# Fitting a helical minibinder to a bacterial PIN domain

This site on a bacterial PIN domain-containing protein mixes two kinds of chemistry. Its helices present alanines, leucines, an isoleucine and a tryptophan, with lysines, glutamates and an arginine close by. A binder has to cover the nonpolar surface while accommodating charged neighbours that are costly to take out of water.

Target sequence: MPPDSVLYWDSSAVLSALVKDRHSDQAWESARKKAYHLISSLVVAEVHAVLNRMNREGYLADILVKAALEAFSQGPWRLVRLDPLPSDIASLARKWPLRGADLWHLALAVRLKQDLPELGLLTFDRRLNAAAWGEGLWLSVGDGSVGR

Starting minibinder, 85 residues: MKEEELFEILEKAFKRLAGDFSEEEQKEVKELMKDAKESGSWLYYLILYYAIKVLGDKYGSDSSDFDELLEIIFELMQKAWEKRI

Computed backbone of the complex, before any changes:
Amino acid sequence: MPPDSVLYWDSSAVLSALVKDRHSDQAWESARKKAYHLISSLVVAEVHAVLNRMNREGYLADILVKAALEAFSQGPWRLVRLDPLPSDIASLARKWPLRGADLWHLALAVRLKQDLPELGLLTFDRRLNAAAWGEGLWLSVGDGSVGR
Amino acid sequence: MKEEELFEILEKAFKRLAGDFSEEEQKEVKELMKDAKESGSWLYYLILYYAIKVLGDKYGSDSSDFDELLEIIFELMQKAWEKRI
């Protein structure tokens, strides 16, 4: 039976599922959902970069970095090979005060929603979450956003 | 077998091997085991699975004791998967 929902994950949300932090409970609950779990190539790059940086800086033990990267590759996430539209990026940038990577995530999620009306954006960044809510990308039930 | 019984078996199996690991590795795996149990997340059991696999590669990839650990973790992961929302 196909899943009822679609979650697009930003990089910080994926990292919270792989490395314990204050958002990990919510990330783990989301990863357990029977849903399509989507990520972009930007997420792949950022997850690898952050985990290796944490290891080099002594914040994450070698065994945990290796385990997290294997779990990332074997986890529920499916890579979407699609870019945001430049016109979406331009219009969303005028509307929302976001950093470049957050803008990328938002614009891609907006594009994906055109074909996947049930899609919500999963992020723990307050600015990106507010923008996602404003663009109709809230998660469908009782998560971290108002389901409207 | 019940999840609680499997986790007790996991802890005992890990204790038999823990002497081979550094103190830091022992601590990290114990914390990971606790986090996996408390979260109930199949994904966190997957992370635990690969942590043990990394240790097996480092200290004895052909040991039946490591294979036993991996099998127990895999069963726990499957049970957690079956409980997903």
């Amino acid at each position: 039976m196909p899943p009822d929902s679609v979650l697009y994950w930003d990089s910080s949300a994926v990292l919270s599922a792989l490395v314990k932090d204050r958002h990990s409970d919510q990330a783990w609950e989301s990863a357990r959902k029977k849903a399509y779990h989507l990520i972009s190539s930007l997420v792949v790059a950022e997850v690898h970069a952050v985990l290796n940086r944490m290891n080099r800086e002594g914040y994450l033990a070698d065994i945990l970095v290796k385990a997290a990267l294997e779990a990332f590759s074997q986890g529920p996430w499916r890579l979407v090979r699609l870019d945001p539209l430049p016109s979406d990026i331009a219009s969303l940038a005028r509307k929302w005060p976001l950093r470049g990577a957050d803008l990328w995530h938002l614009a891609l999620a907006v594009r994906l929603k055109q074909d996947l009306p049930e899609l919500g954006l999963l992020t723990f960044d307050r600015r990106l979450n507010a923008a996602a809510w404003g663009e109709g990308l809230w998660l469908s039930v009782g998560d971290g956003s108002v389901g409207r | 077998m019940k999840e609680e019984e499997l986790f007790e078996i996991l802890e005992k199996a890990f204790k038999r091997l823990a002497g081979d690991f550094s103190e830091e590795e022992q601590k990290e795996v114990k914390e990971l085991m606790k986090d996996a149990k408390e979260s109930g997340s199949w994904l966190y059991y997957l992370i635990l699975y690969y942590a043990i696999k990394v240790l097996g590669d480092k200290y004895g990839s052909d040991s039946s004791d490591f294979d036993e650990l991996l099998e127990i973790i895999f069963e726990l992961m499957q049970k957690a998967w079956e409980k997903r929302i």

Every structure and every effect on binding here is a computational prediction, not a measurement. Each change is made to the best design so far and judged against it.

## Y44D

The binder's Tyr44, near the start of helix 3, rests against the target's Trp28. If it becomes aspartate, the complex is predicted to form far less readily. No reliable bound arrangement emerges, but a carboxylate held so close to the backbone may lose its water without reaching a partner.

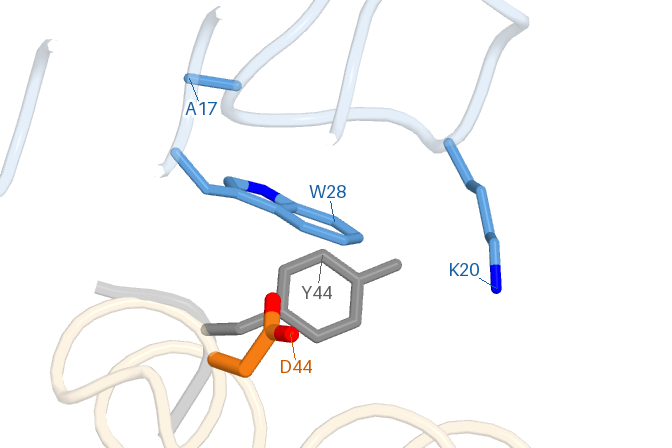
Y44D beside the target's Ala17, Lys20 and Trp28, with the old side chain gray, the new one orange and target residues blue. Each close-up shows one of several predicted models, with close polar atoms joined by dashes; a bond that most other predictions lack is treated as absent in the text.

## Y50R

Further along binder helix 3, Tyr50 lies across the target's Ala67, Glu70 and Gln74. The change to arginine seems to hurt predicted binding badly, leaving the binder's placement uncertain. Arginine could in principle pair with Glu70, but its flexible chain probably cannot replace a flat ring against this helix.

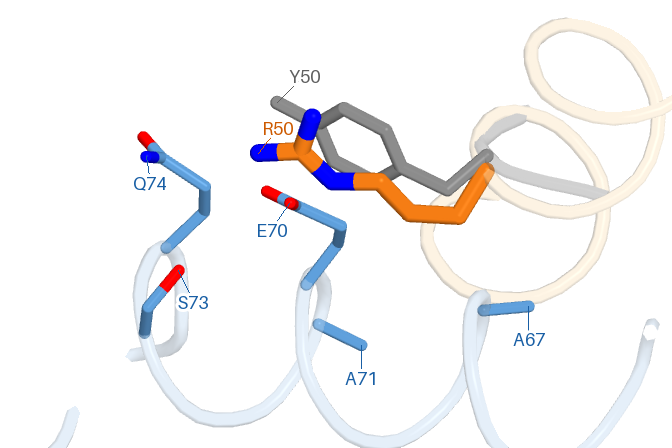
Y50R laid onto the earlier design's pose, near the target's Ala67, Glu70 and Gln74.

## S41K

Ser41, in the binder loop before helix 3, touches the target's Trp28. What lysine does here is reduce predicted binding sharply. There is no trustworthy complex to inspect, though repulsion from the target's nearby Arg32 is a plausible cause.

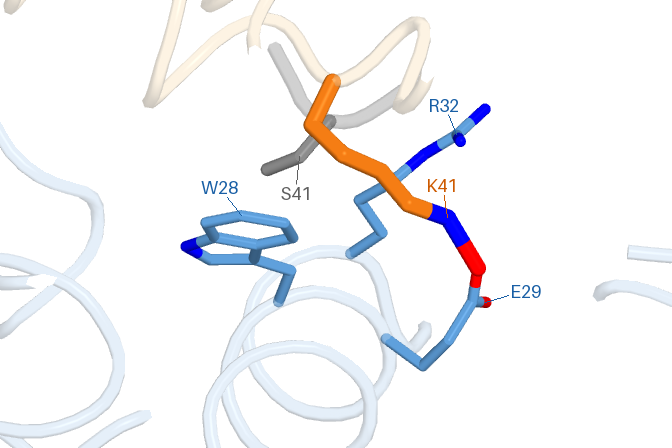
S41K with the target's Trp28, Glu29 and Arg32.

## A51H

The methyl group of Ala51, on binder helix 3, meets the target's Ile63. With histidine there, the binder is expected to hold the target far less firmly. It finds no convincing fit, perhaps because a polar ring is too much for the space between the helices.

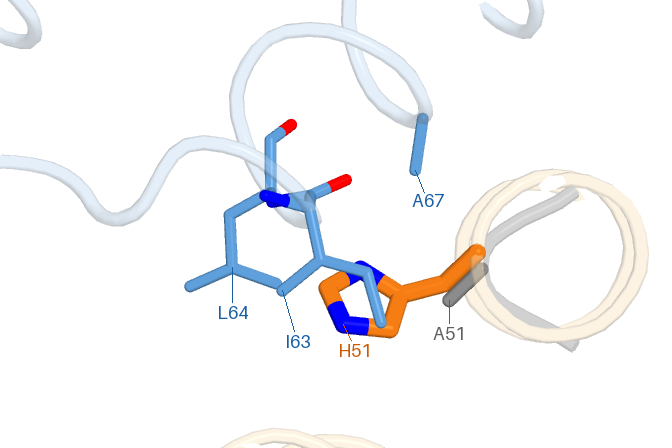
A51H superimposed on the earlier design's pose, with the target's Ile63, Leu64 and Ala67.

## E28Y

On binder helix 2, Glu28 contacts the target's Ala61. If tyrosine takes its place, the modelled complex forms much less readily. Its geometry is unresolved, so the contacts offer no explanation; the rigid ring may simply be hard to accommodate.

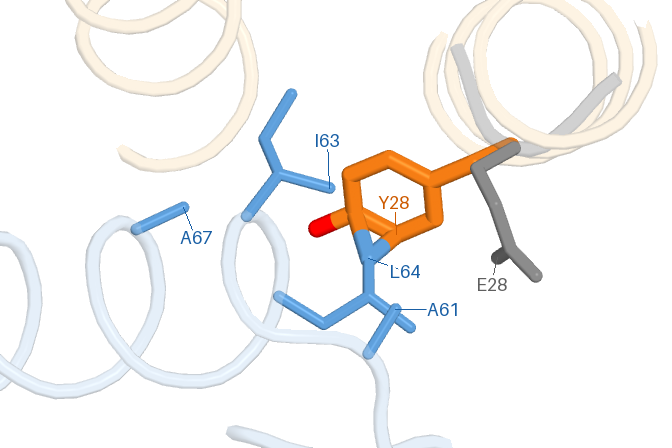
E28Y near the target's Ala61, Ile63 and Leu64.

## I47Q

Ile47 reaches from binder helix 3 to the target's Leu18 and Ala71. Changing it to glutamine appears to do great harm to computed binding, and no dependable pose remains. The likely cost is burying an amide between side chains that cannot hydrogen-bond to it.

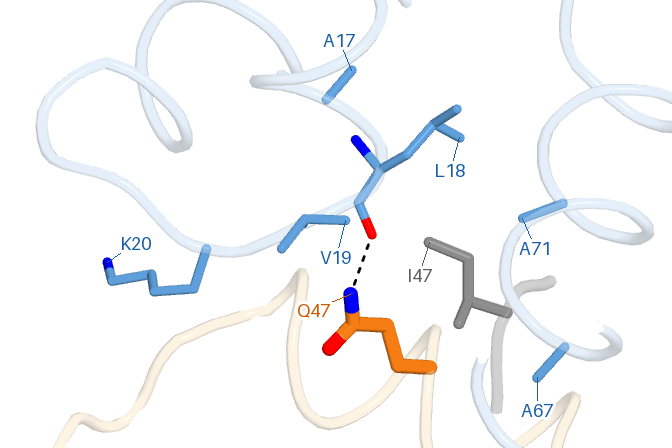
I47Q among the target's Ala17, Leu18, Ala67 and Ala71.

## Y44E

This design replaces the binder's Tyr44, which leans on the target's Trp28, with glutamate. The predicted effect on binding is essentially nothing, and tyrosine stays.

Glu44 still touches Trp28 and adds a hydrogen bond to it, while the binder's Ser39 and Trp42 lose their contacts with the target's Arg32. Being a methylene longer than aspartate may let glutamate find a partner. Evidently the position need not be aromatic.

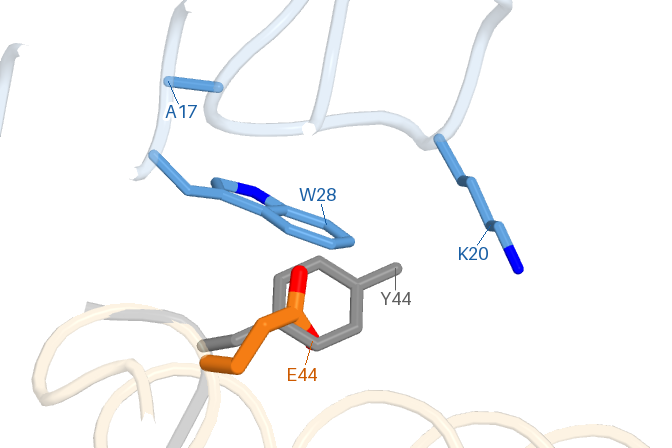
Y44E beside the target's Ala17, Lys20 and Trp28.

## L55W

Leu55, on binder helix 3, is among the residues surrounding the target's Ile63. With tryptophan instead, the binder is predicted to grip far more weakly. It cannot be placed with confidence, and I suspect the indole is too bulky to sit where leucine does.

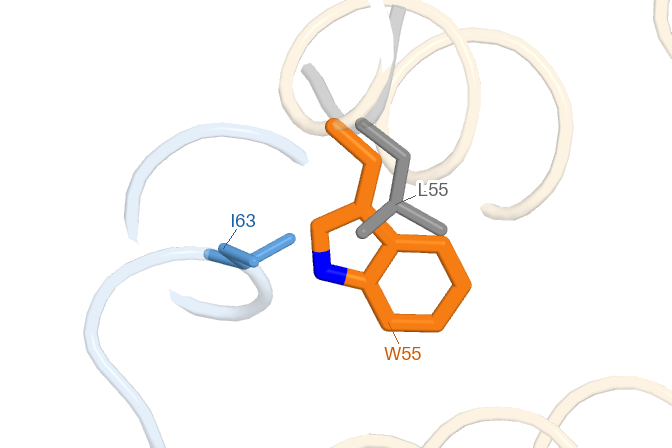
L55W next to the target's Ile63.

## L46A

Leu46 of binder helix 3 covers the target's Ala71 and Gln74. If it is trimmed to alanine, the complex is expected to form less readily. The docking becomes uncertain. Alanine suits a helix well, so the likelier problem is lost nonpolar contact.

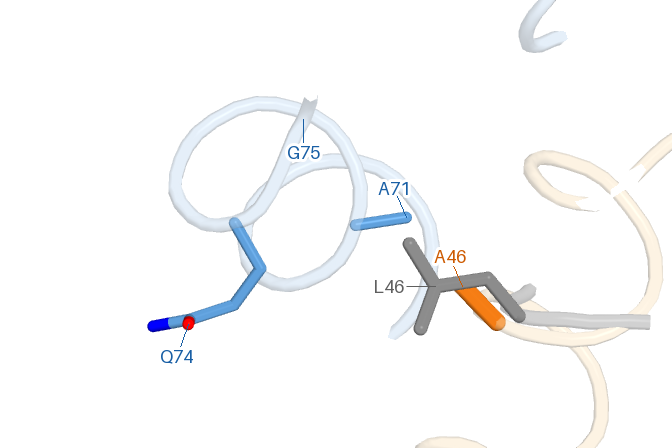
L46A with the target's Ala71, Gln74 and Gly75.

## A51S

Here the binder's Ala51, against the target's Ile63, gains a hydroxyl by becoming serine. The change seems to hurt in the prediction, which yields no well-defined complex. Taken with the larger loss for histidine, this suggests a position that needs to be both small and nonpolar.

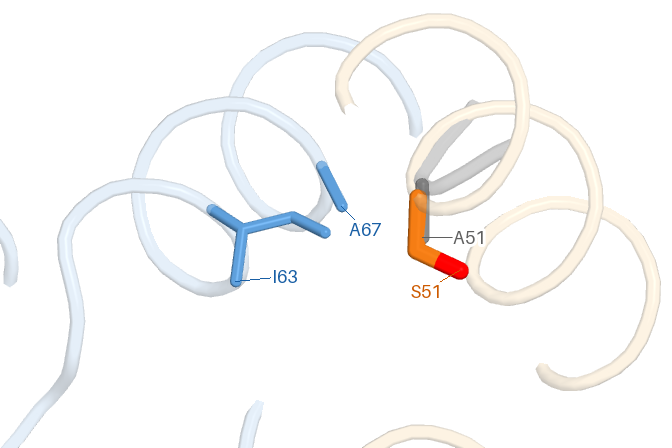
A51S facing the target's Ile63 and Ala67.

## V29A

Val29, on binder helix 2, only grazes the target's Ile63. What the alanine variant does to modelled binding is reduce it, with no secure pose left. So marginal a contact hardly explains the loss; valine may instead help hold the binder's own helices in place.

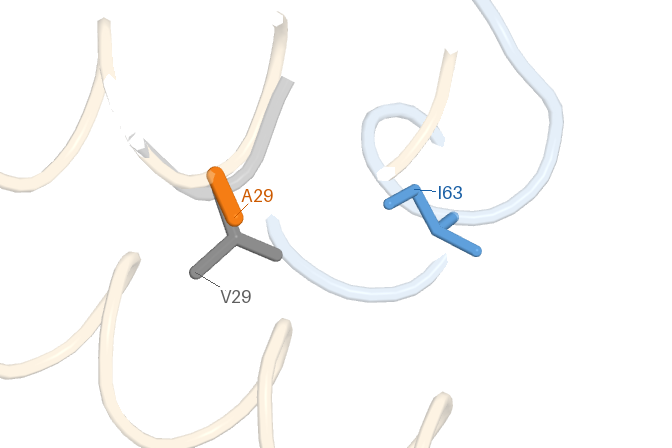
V29A near the target's Ile63.

## Y44P

Proline now replaces the binder's Tyr44 against the target's Trp28. With this change, the binder is predicted to hold the target far more firmly, and Y44P is carried forward in the best design so far.

Pro44 still lies against Trp28, and its surroundings adjust. The binder's Asp35 now touches that tryptophan, while its Ser41 and Trp42 hydrogen-bond to the target's backbone at Trp28 and Ala31, respectively. In exchange, the binder's Glu28 leaves the target's Ala61, and its Ser39 and Trp42 release the target's Arg32.

Proline is well tolerated in a helix's first turn, where its missing amide hydrogen costs little. It may stiffen the start of helix 3 and give the target's indole a compact nonpolar partner, letting neighbouring residues settle closer.

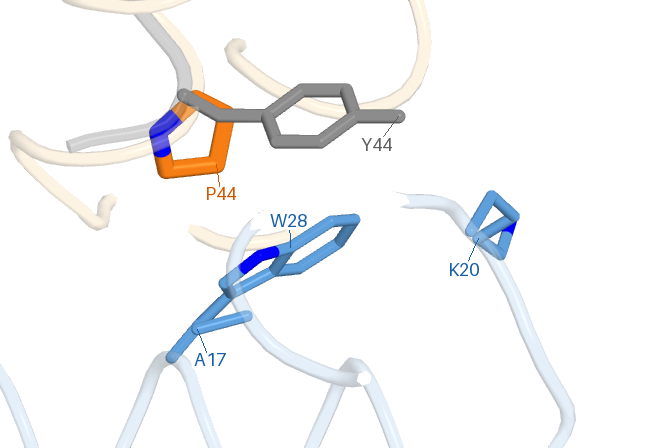
Y44P beside the target's Ala17, Lys20 and Trp28.

## D35Y

In the Pro44 design, Asp35 of binder helix 2 touches the target's Trp28 and forms a salt bridge with its Lys20. If this aspartate becomes tyrosine, the complex is computed to form far less readily.

Tyr35 touches both residues but cannot make the salt bridge. The hydrogen bonds from the binder's Ser41 and Trp42 also disappear, as does its Leu32 contact with the target's Leu64. New hydrogen bonds from the binder's Arg84 to the target's backbone at Arg32 and Lys33 apparently do not compensate. The charge pair may help align the wider interface.

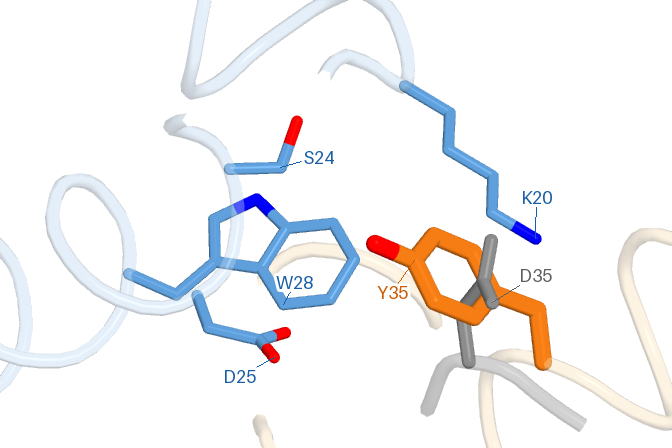
D35Y with the target's Lys20, Ser24, Asp25 and Trp28.

## K83R

Lys83, on binder helix 4, hydrogen-bonds through its backbone to the target's Arg32. The change to arginine seems to do nothing to predicted binding and is not kept. Arg83 merely brushes Arg32, which suggests that the lost bond contributes little.

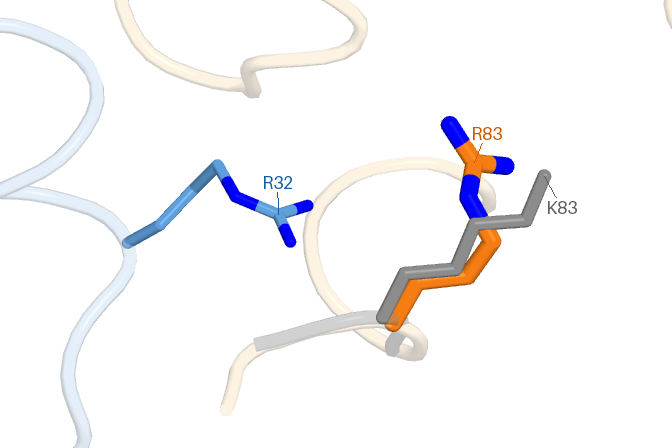
K83R near the target's Arg32.

## R84K

Arg84, in the binder's tail, lies against the target's Arg32 and Lys34. Lysine here makes essentially no difference to computed binding, so arginine remains.

Lys84 scarcely reaches Arg32, and the binder's Ser41 and Ile85 lose hydrogen bonds to the target's backbone. Meanwhile, its Trp42 and Ile85 pick up contacts with the target's Arg32 and Lys33, respectively. This edge probably has several comparable arrangements.

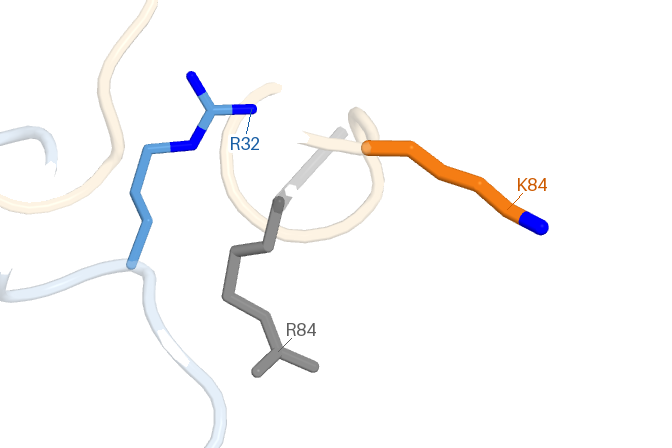
R84K by the target's Arg32, with the old binder laid onto the new pose.

## S41R

The binder's Ser41 now touches the target's Trp28 and Arg32 and hydrogen-bonds to the Trp28 backbone. With arginine in its place, the binder is expected to hold less firmly.

Arg41 forms a salt bridge with the target's Glu29, but gives up serine's hydrogen bond and brings positive charge close to Arg32. The binder's Trp42 and Leu43 also lose contact with the target's Ala31. As with lysine earlier, repulsion is a reasonable inference.

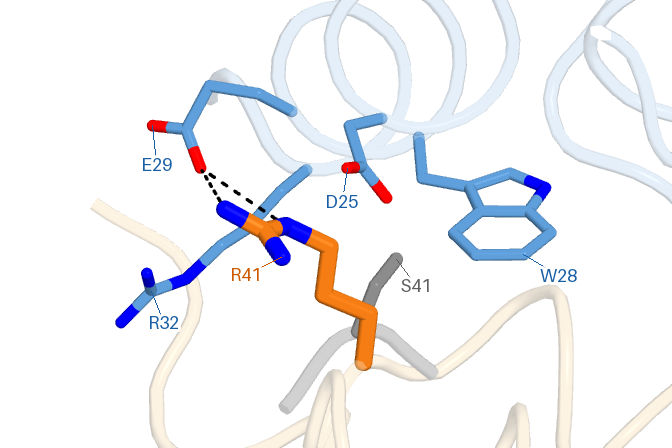
S41R among the target's Asp25, Trp28, Glu29 and Arg32.

## V54H

Val54, on binder helix 3, contacts the target's Ile63 and Lys66. If it becomes histidine, the complex is predicted to form more readily, and V54H joins Y44P in the best design so far.

His54 has the same partners, so the contacts alone do not explain the gain. Its ring may cover more of the isoleucine and the lysine's aliphatic stem while keeping its nitrogens in water.

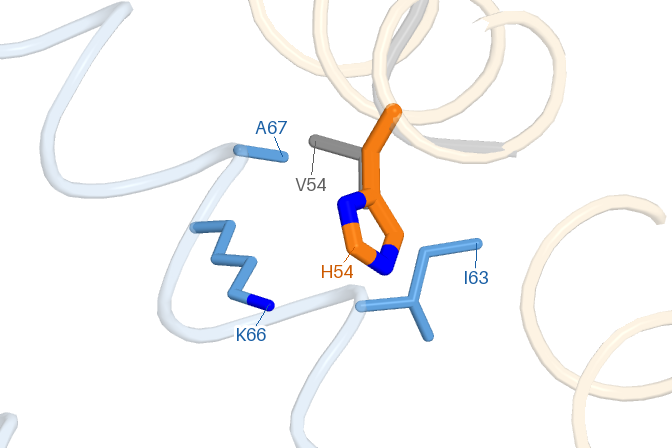
V54H with the target's Ile63, Lys66 and Ala67.

## S41E

In the design carrying Pro44 and His54, glutamate replaces the binder's Ser41, which touches the target's Trp28 and Arg32 and bonds to the Trp28 backbone. The change appears to leave modelled binding about where it was, so serine stays.

Glu41 trades the hydrogen bond for a salt bridge with Arg32. Among other shifts, the binder's Lys83 and Ile85 lose their backbone hydrogen bonds to that arginine, and gains and losses may cancel. Since a long side chain is tolerated, charge probably explains the lysine and arginine results better than size does.

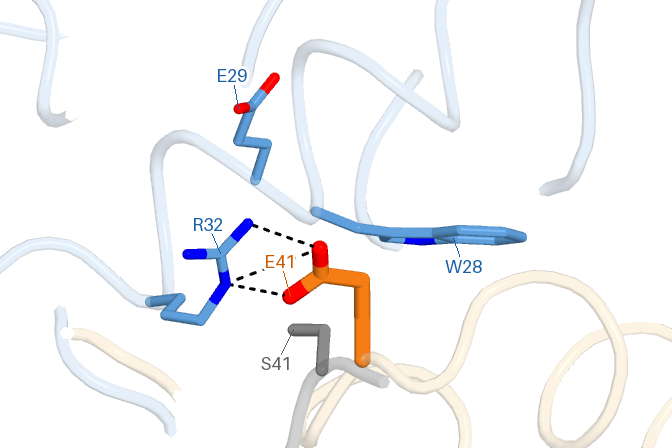
S41E with the target's Trp28, Glu29 and Arg32.

## What this target wants from a binder

The best design overall carries Y44P and V54H, and is predicted to bind far better than the starting design, with a confidently modelled interface.

Final sequence: MKEEELFEILEKAFKRLAGDFSEEEQKEVKELMKDAKESGSWLPYLILYYAIKHLGDKYGSDSSDFDELLEIIFELMQKAWEKRI

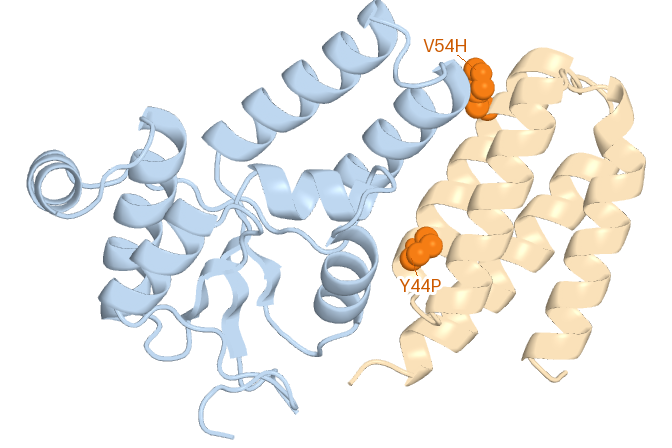
The whole final complex, with the target pale blue, the binder pale orange and the Y44P and V54H side chains as orange spheres.

The predictions favor a closely fitted, largely nonpolar face on binder helix 3: Leu46 on the target's Ala71, Ile47 on its Leu18, and the Tyr50 ring across its Ala67, Glu70 and Gln74. Around the target's Ile63, they favor a small alanine at binder position 51, histidine over valine at 54 and leucine over tryptophan at 55.

Near the target's Trp28, they favor proline at binder position 44, serine or glutamate at 41, and aspartate at 35 to pair with the target's Lys20. Binder positions 83 and 84 tolerate exchanges between lysine and arginine.

On the same computed evidence, the binder should avoid positive charge at 41, aspartate at 44, polar groups at 47 or 51, arginine at 50, tyrosine at 28 or 35, and trimming Val29 or Leu46 to alanine.